A tyrosine in one of the target's helices sat amid hydrophobic and charged side chains of the starting binder, with a histidine and an arginine on successive turns of the same helix. The target was a protein from Oceanospirillaceae that contains a co-chaperone DjlA N-terminal domain, and the binder was a 71-residue minibinder.

Target sequence: MIKALFSKLLAPTEPVQEVDVQLASAVLLVEIMSADHSIDAAEQTALIMVLSKLFAISKSDAETLMAEASAKAKDSVDLFRFTEAVHKRFSEAQKFQLIVGLWAVAYASNGLDKYEEHMIRRISDLLYIPHGEFIRAKLIAREQA

Starting design: DAASLLSFLNPRDLNNFNFSIFRFLKRAKKSGDAKYAKYEAAFDEYDAYEYEEDLDADIEFLASFLALLEQ

Here is the predicted structure of the unmutated complex.
């Protein structure tokens, strides 16, 4: 059992495998918000708002992206390829807006969960976001909650 | 020896492993599974650290989690 976990988690991600950045961002957002894949109306609204802002897409397209992202997250053992897609495709400003979005959806889920805080920190570290910017994004999202 | 193996992880892989553990713990907590309690104690010990970017704490947490999985 532990060997299978290590083999899966330690297996190298194929370096040329491309992942759509819109889908990657949506997967990360859905995962922070959804604990049991049941999303209430307030959480859905927050997610759609973040996706629409990040990608300038319609509410309808954001809903479609959210559904696809939920399915992809469910099928994924780890999310490293999605953080890598974001890291490779996003500017520093886009990364910051994603971190603000991650905090925003975390706050929408009826209070901030300590696991969610640590998950957002790990995403920020994988994107090479300085700690001060990680905190600034949290404060921005909290002000808008 | 899980701790020995974990010491060879680069920081990026360690971050990914710990993210995956927090993801698991979040889902396990929501399910209400009674076996979750042992993992929560390990997490509470890790979360009590006040150091930012404490590599040794991250390694010790991952090792503790994997040892509990073997139970």
């Amino acid at each position: 059992m532990i060997k299978a976990l290590f083999s899966k988690l330690l297996a190298p991600t194929e370096p040329v495998q491309e992942v759509d950045v819109q889908l990657a961002s949506a997967v990360l957002l859905v995962e922070i918000m959804s604990a049991d894949h049941s999303i209430d109306a307030a959480e859905q609204t927050a997610l759609i708002m973040v996706l629409s802002k990040l990608f300038a897409i319609s509410k309808s397209d954001a809903e479609t992206l959210m559904a696809e992202a939920s399915a992809k997250a469910k099928d994924s053992v780890d999310l490293f390829r999605f953080t890598e897609a974001v890291h490779k495709r996003f500017s520093e400003a886009q990364k910051f807006q994603l971190i603000v979005g991650l905090w925003a959806v975390a706050y929408a889920s009826n209070g901030l969960d300590k696991y969610e805080e640590h998950m957002i920190r790990r995403i920020s570290d994988l994107l090479y976001i300085p700690h001060g910017e990680f905190i600034r994004a949290k404060l921005i999202a909290r002000e808008q909650a | 020896d899980a701790a020995s193996l974990l010491s060879f992880l680069n920081p990026r892989d360690l971050n990914n492993f710990n993210f995956s553990i927090f993801r698991f713990l979040k889902r396990a907590k929501k399910s209400g599974d009674a076996k979750y309690a042992k993992y929560e104690a390990a997490f509470d010990e890790y979360d009590a650290y006040e150091y930012e970017e404490d590599l040794d704490a991250d390694i010790e947490f991952l090792a503790s989690f994997l040892a509990l999985l073997e139970q």

The binder's second helix supplied most of the interface. Its third helix joined in around the target's Tyr115 and His118, and its fourth reached Arg122 and Phe6. All structures were computed, and each replacement's effect was inferred from those predictions rather than measured. Every candidate was made from the running best, initially the starting design, and compared with it.

The first candidate put leucine in place of the binder's Phe22, which lay against the target's His118 and Arg122. The replacement was predicted to be harmless, but with no gain it was not kept. The pose shifted and leucine touched His118 and Met119, suggesting that a smaller hydrophobic side chain could serve here.

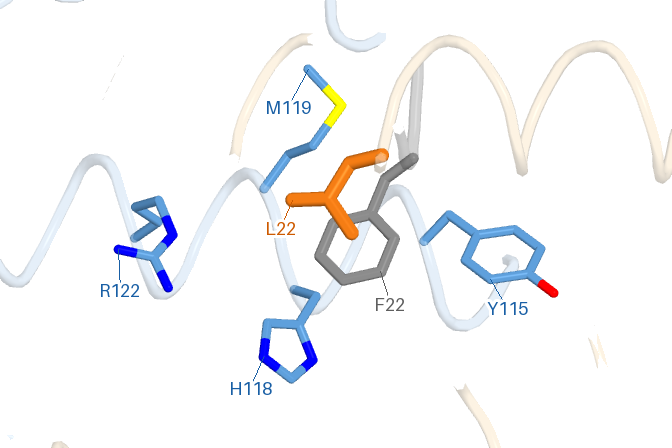
Leucine (orange) in place of Phe22 (gray), with the target's Tyr115, His118, Met119 and Arg122 in blue. Dashes in these pictures mark polar contacts in a single prediction; only those that persist from model to model count as bonds in the text.

Next came tyrosine in place of Asn15, which hydrogen-bonded to the target's Arg122 and touched Leu126. Predicted binding was weaker. The ring reached Leu79, Phe80 and Thr83, but the bond to Arg122 vanished, and the binder's Arg12 traded its salt bridge with Glu84 for one with Asp78. The added bulk probably disturbed a well-fitted polar network.

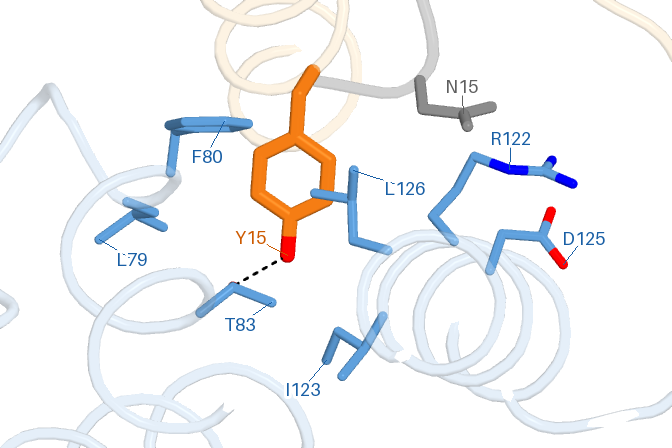
Tyrosine in place of Asn15, near the target's Leu79, Phe80, Thr83 and Arg122.

One candidate combined valine in place of Glu40 with asparagine in place of Asp47, both in the third helix. Glu40 only grazed the target's Tyr115, while Asp47 formed a salt bridge with Lys114 and a hydrogen bond with His118. This was expected to be a much weaker binder, and the model could not place it reliably. Losing the charge opposite Lys114 may have mattered, but so may valine's poor fit to helices.

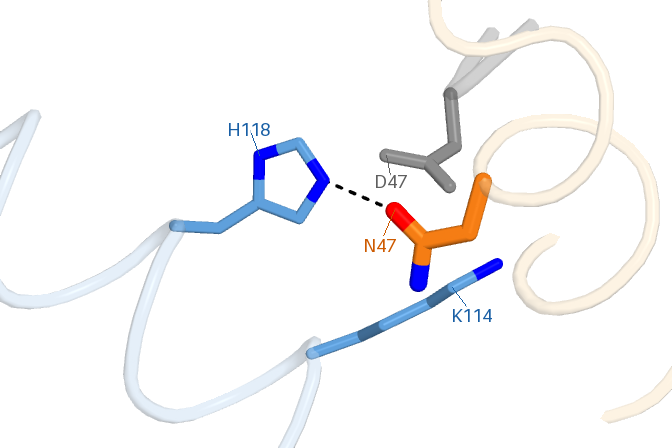
Asparagine in place of Asp47, with the target's Lys114 and His118.

Another paired arginine in place of Lys26 with tyrosine in place of Glu50. The lysine bonded to the backbone of the target's Glu31 and Ile32 and formed a salt bridge with Glu116; the glutamate, in a loop, had no stable partner. Predicted binding was stronger, and this became the running best. Arginine kept those bonds and added a salt bridge to Asp113, while tyrosine rested on His118 and Arg121 and hydrogen-bonded to Arg122. Arginine's broad charged tip suits clustered acids, and aromatic rings pack well against arginines, so either replacement could have helped.

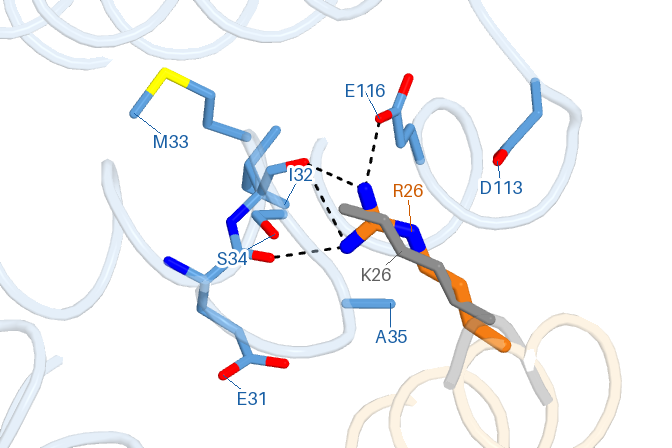
Arginine in place of Lys26, among the target's Glu31, Ile32, Asp113 and Glu116.

Phenylalanine was then tried in place of Leu25, which leaned on the target's Tyr115. The replacement was predicted to be very harmful. The ring still met Tyr115, but the binder's Tyr50 lost its hydrogen bond to Arg122. Perhaps the larger side chain pushed its neighbours out of position.

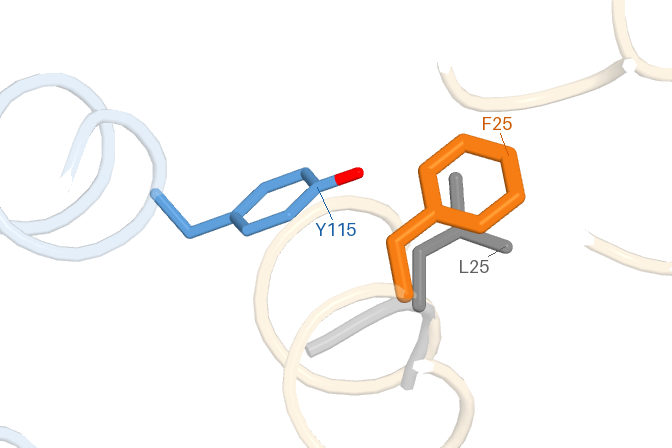
Phenylalanine in place of Leu25, beside the target's Tyr115.

The binder's Phe43 nestled against the target's Lys114, Tyr115 and His118. With tryptophan in place of Phe43, predicted binding was far weaker. Tryptophan found no new partner, and the binder's Tyr46 came away from His118, which suggested too little room for a double ring.

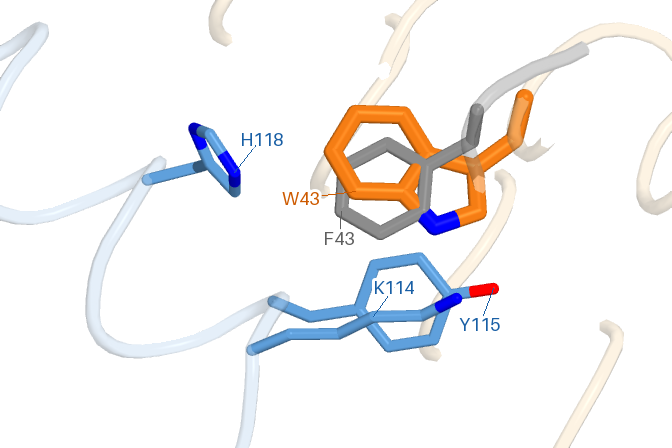
Tryptophan in place of Phe43, with the target's Lys114, Tyr115 and His118.

Serine in place of Arg27 changed a second-helix residue that formed a salt bridge with the target's Glu31 and bonded to the backbone of Ala35. The candidate was expected to be a weaker binder. Serine made no lasting contact, probably being too short to reach and lacking the charge to attract Glu31.

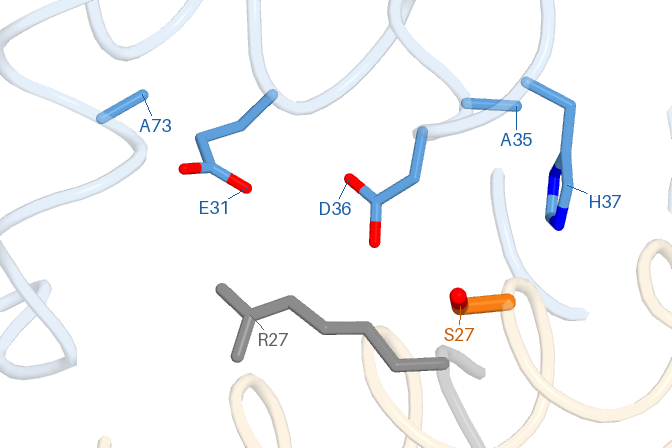
Serine in place of Arg27, near the target's Glu31, Ala35 and Asp36.

Near the end of the fourth helix, alanine went in place of Glu70, which had no regular contact with the target. This was predicted to be helpful, and the new running best carried Arg26, Tyr50 and Ala70. Alanine made no steady contact either. It does favor helices, but the interface offered no explanation.

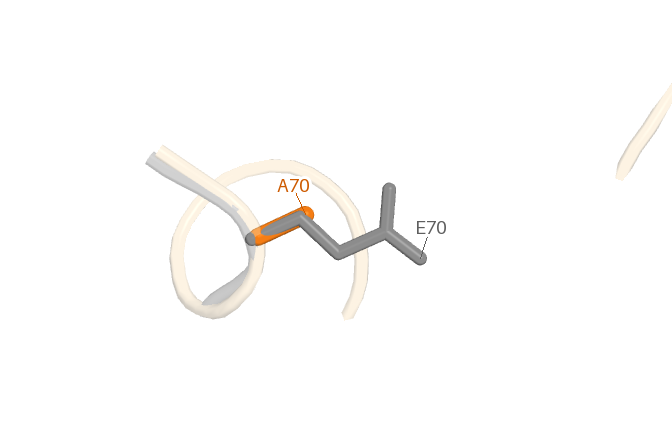
Alanine in place of Glu70, with no target residue close enough to draw.

Lysine in place of Glu53 reversed the charge of a loop residue resting on the target's His131. Predicted binding was weaker. Lysine found no stable partner, although the lost contact alone was thin evidence for a cause.

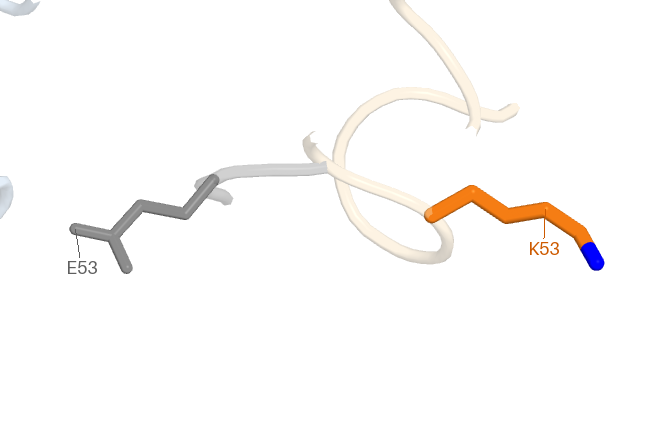
Lysine in place of Glu53, with the old binder laid onto the new pose and no target residue near enough to draw.

The following candidate had tyrosine in place of Ala2, in the first helix and without a steady target contact, and isoleucine in place of Leu66, which touched the target's Phe6. It was expected to be a weaker binder. Tyrosine stayed unengaged, while isoleucine touched both Phe6 and Leu9 of the target. The contacts did not show which replacement was responsible.

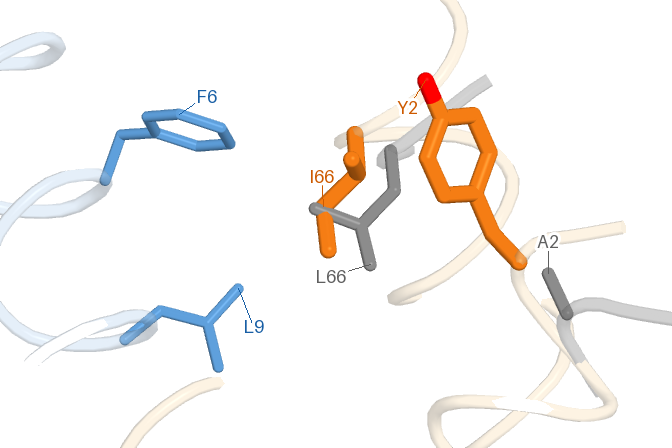
Isoleucine in place of Leu66 and tyrosine in place of Ala2, with the target's Phe6 and Leu9.

Leucine in place of Phe17 came together with lysine in place of Arg26. Phe17 lay on the target's Leu9, and Arg26 bridged Asp113 and Glu116. Together they were predicted to be very harmful. Leucine lost hold of Leu9, and lysine gave up Asp113, Ala35 and the backbone bond to Glu31. Either loss could plausibly account for the decline.

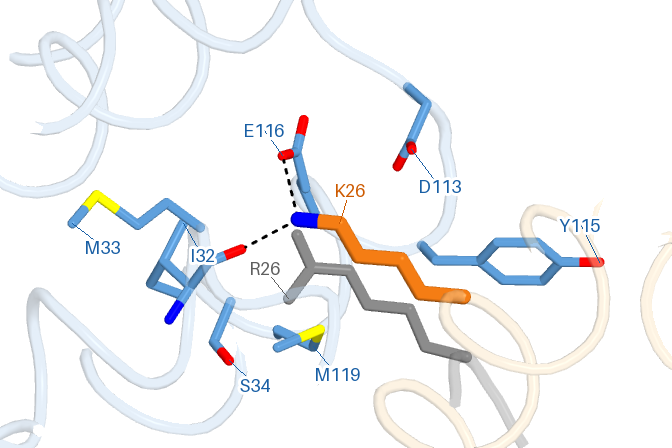
Lysine in place of Arg26, near the target's Ile32, Asp113, Tyr115 and Glu116.

Isoleucine in place of Leu66, opposite the target's Phe6, was also tried alone. Predicted binding was weaker, so this replacement needed no help from tyrosine at position 2 to do harm. The Phe6 contact survived, but the binder's Arg26 lost its bridge to Asp113. Isoleucine branches close to the backbone and may have sat less comfortably in the helix.

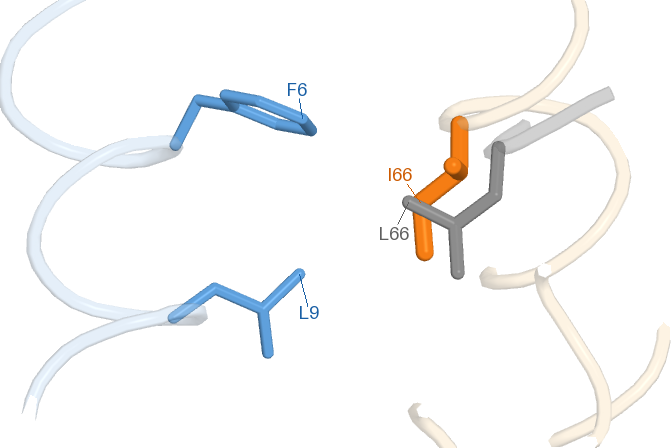
Isoleucine in place of Leu66, with the target's Phe6 and Leu9.

A further candidate put leucine in place of both Glu53, which touched the target's His131, and Phe65, which touched Ile2 and Phe6. Predicted binding was essentially unchanged, and the running best stood. Leu53 left His131 and made a backbone hydrogen bond to Arg121, while Leu65 kept only Phe6. Both may have been tolerated, or one may have offset the other.

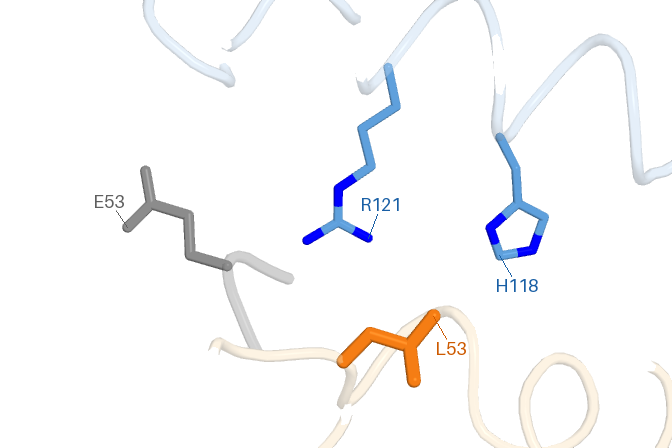
Leucine in place of Glu53, with the old binder laid onto the new pose, near the target's His118 and Arg121.

Alanine in place of Glu53 shortened that same neighbour of the target's His131. This candidate was expected to be a weaker binder. Alanine merely brushed Arg121, and the binder's Glu52 also left His131. Yet the leucine candidate had lost both His131 contacts without penalty, so these did not explain the result.

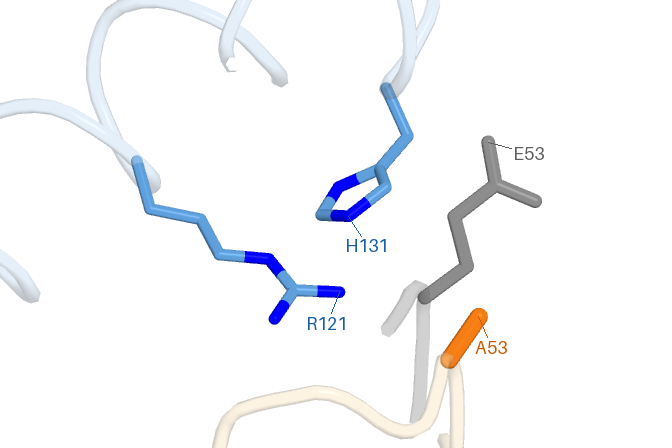
Alanine in place of Glu53, with the target's Arg121 and His131.

The binder's Lys30 lay against the target's Asp36. Glutamate in place of Lys30 was predicted to be very harmful. It touched Ala35 instead, and the binder's Arg26 lost its own contact with that residue. A negative charge was probably unwelcome so near Asp36 and Asp113.

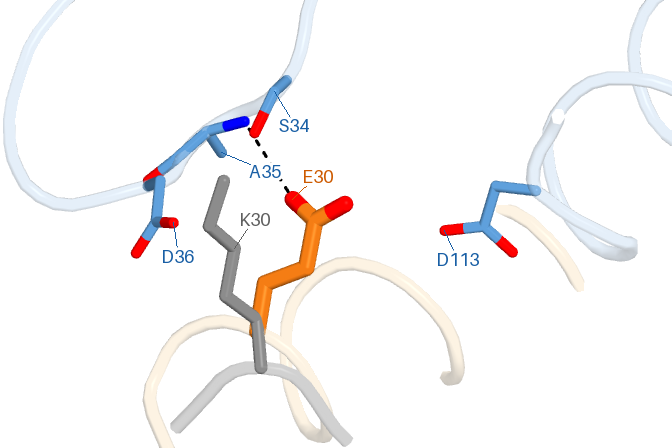
Glutamate in place of Lys30, near the target's Ala35, Asp36 and Asp113.

Arginine went in place of Leu14, a second-helix residue with no consistent target contact. Predicted binding was weaker. Arginine stayed clear of the target too, leaving the cause uncertain, though the leucine may have supported the binder's own fold.

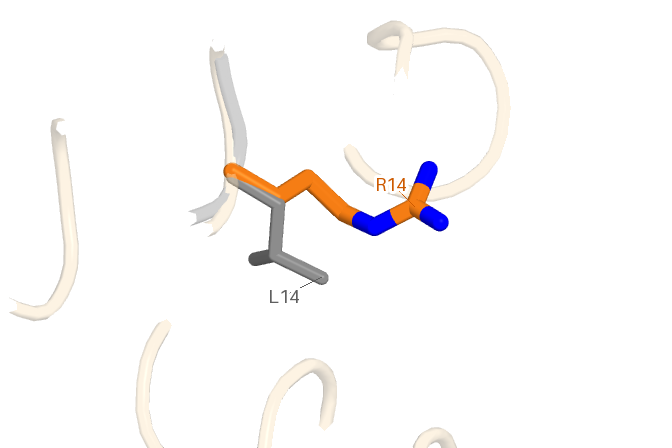
Arginine in place of Leu14, with no target residue within drawing range.

Leucine in place of Ile21 altered the shape, but not the size, of a side chain touching the target's Phe6. The result was expected to be a much weaker binder. Leucine met the target's Leu5 instead, and the binder's Phe65 also lost Phe6. The packing around that ring seemed to depend on exact shape.

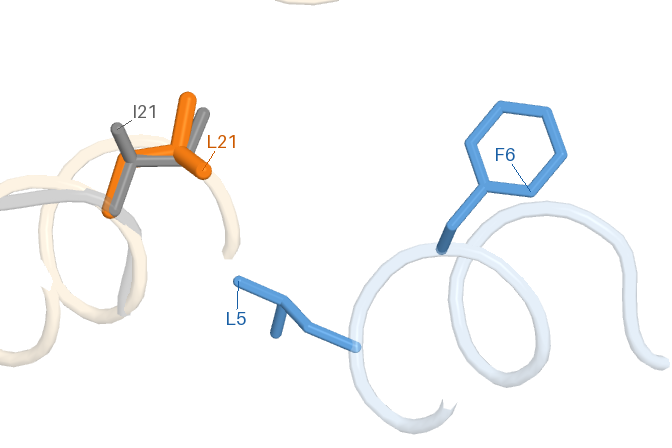
Leucine in place of Ile21, beside the target's Leu5 and Phe6.

The best design overall carried arginine in place of Lys26, tyrosine in place of Glu50 and alanine in place of Glu70. Its interface was confidently modelled, and its predicted binding was far stronger than the starting design's.

Final design: DAASLLSFLNPRDLNNFNFSIFRFLRRAKKSGDAKYAKYEAAFDEYDAYYYEEDLDADIEFLASFLALLAQ

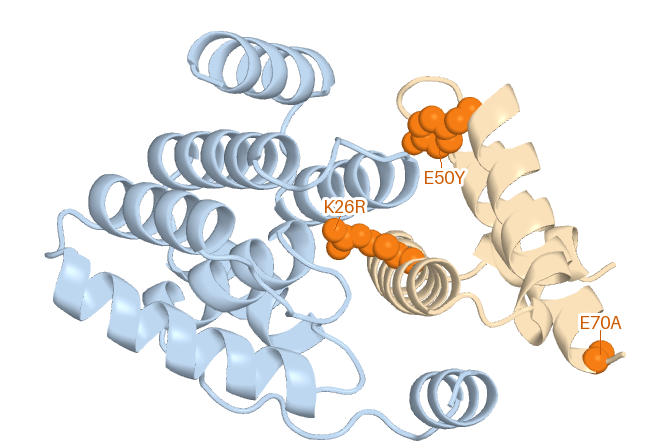
The final complex, with the target pale blue, the binder pale orange and side chains that differ from the start as orange spheres.

Against this target, the predictions favored positive charge facing the acidic patch of Glu31, Asp36, Asp113 and Glu116, supplied by the binder's Arg23, Arg26 and Lys30, and they favored keeping Arg27. Along the target's Tyr115 and His118 they favored closely fitted hydrophobic side chains, Leu25 and Phe43, with Asp47 beside Lys114. Around the target's Arg122, the best design used Asn15 and Tyr50 for hydrogen bonds, Asp58 for a salt bridge and Phe19 for packing, while its Arg12 paired with Glu84. The target's Phe6 and Leu9 were met by the binder's hydrophobic Phe17, Ile21, Phe65 and Leu66.

The predictions disfavored larger rings at binder positions 15, 25 and 43, an acid at 30, lysine or alanine at 53, and exchanges between leucine and isoleucine at 21 and 66. They also favored leucine at 14 and alanine at 70, although neither held a steady contact with the target.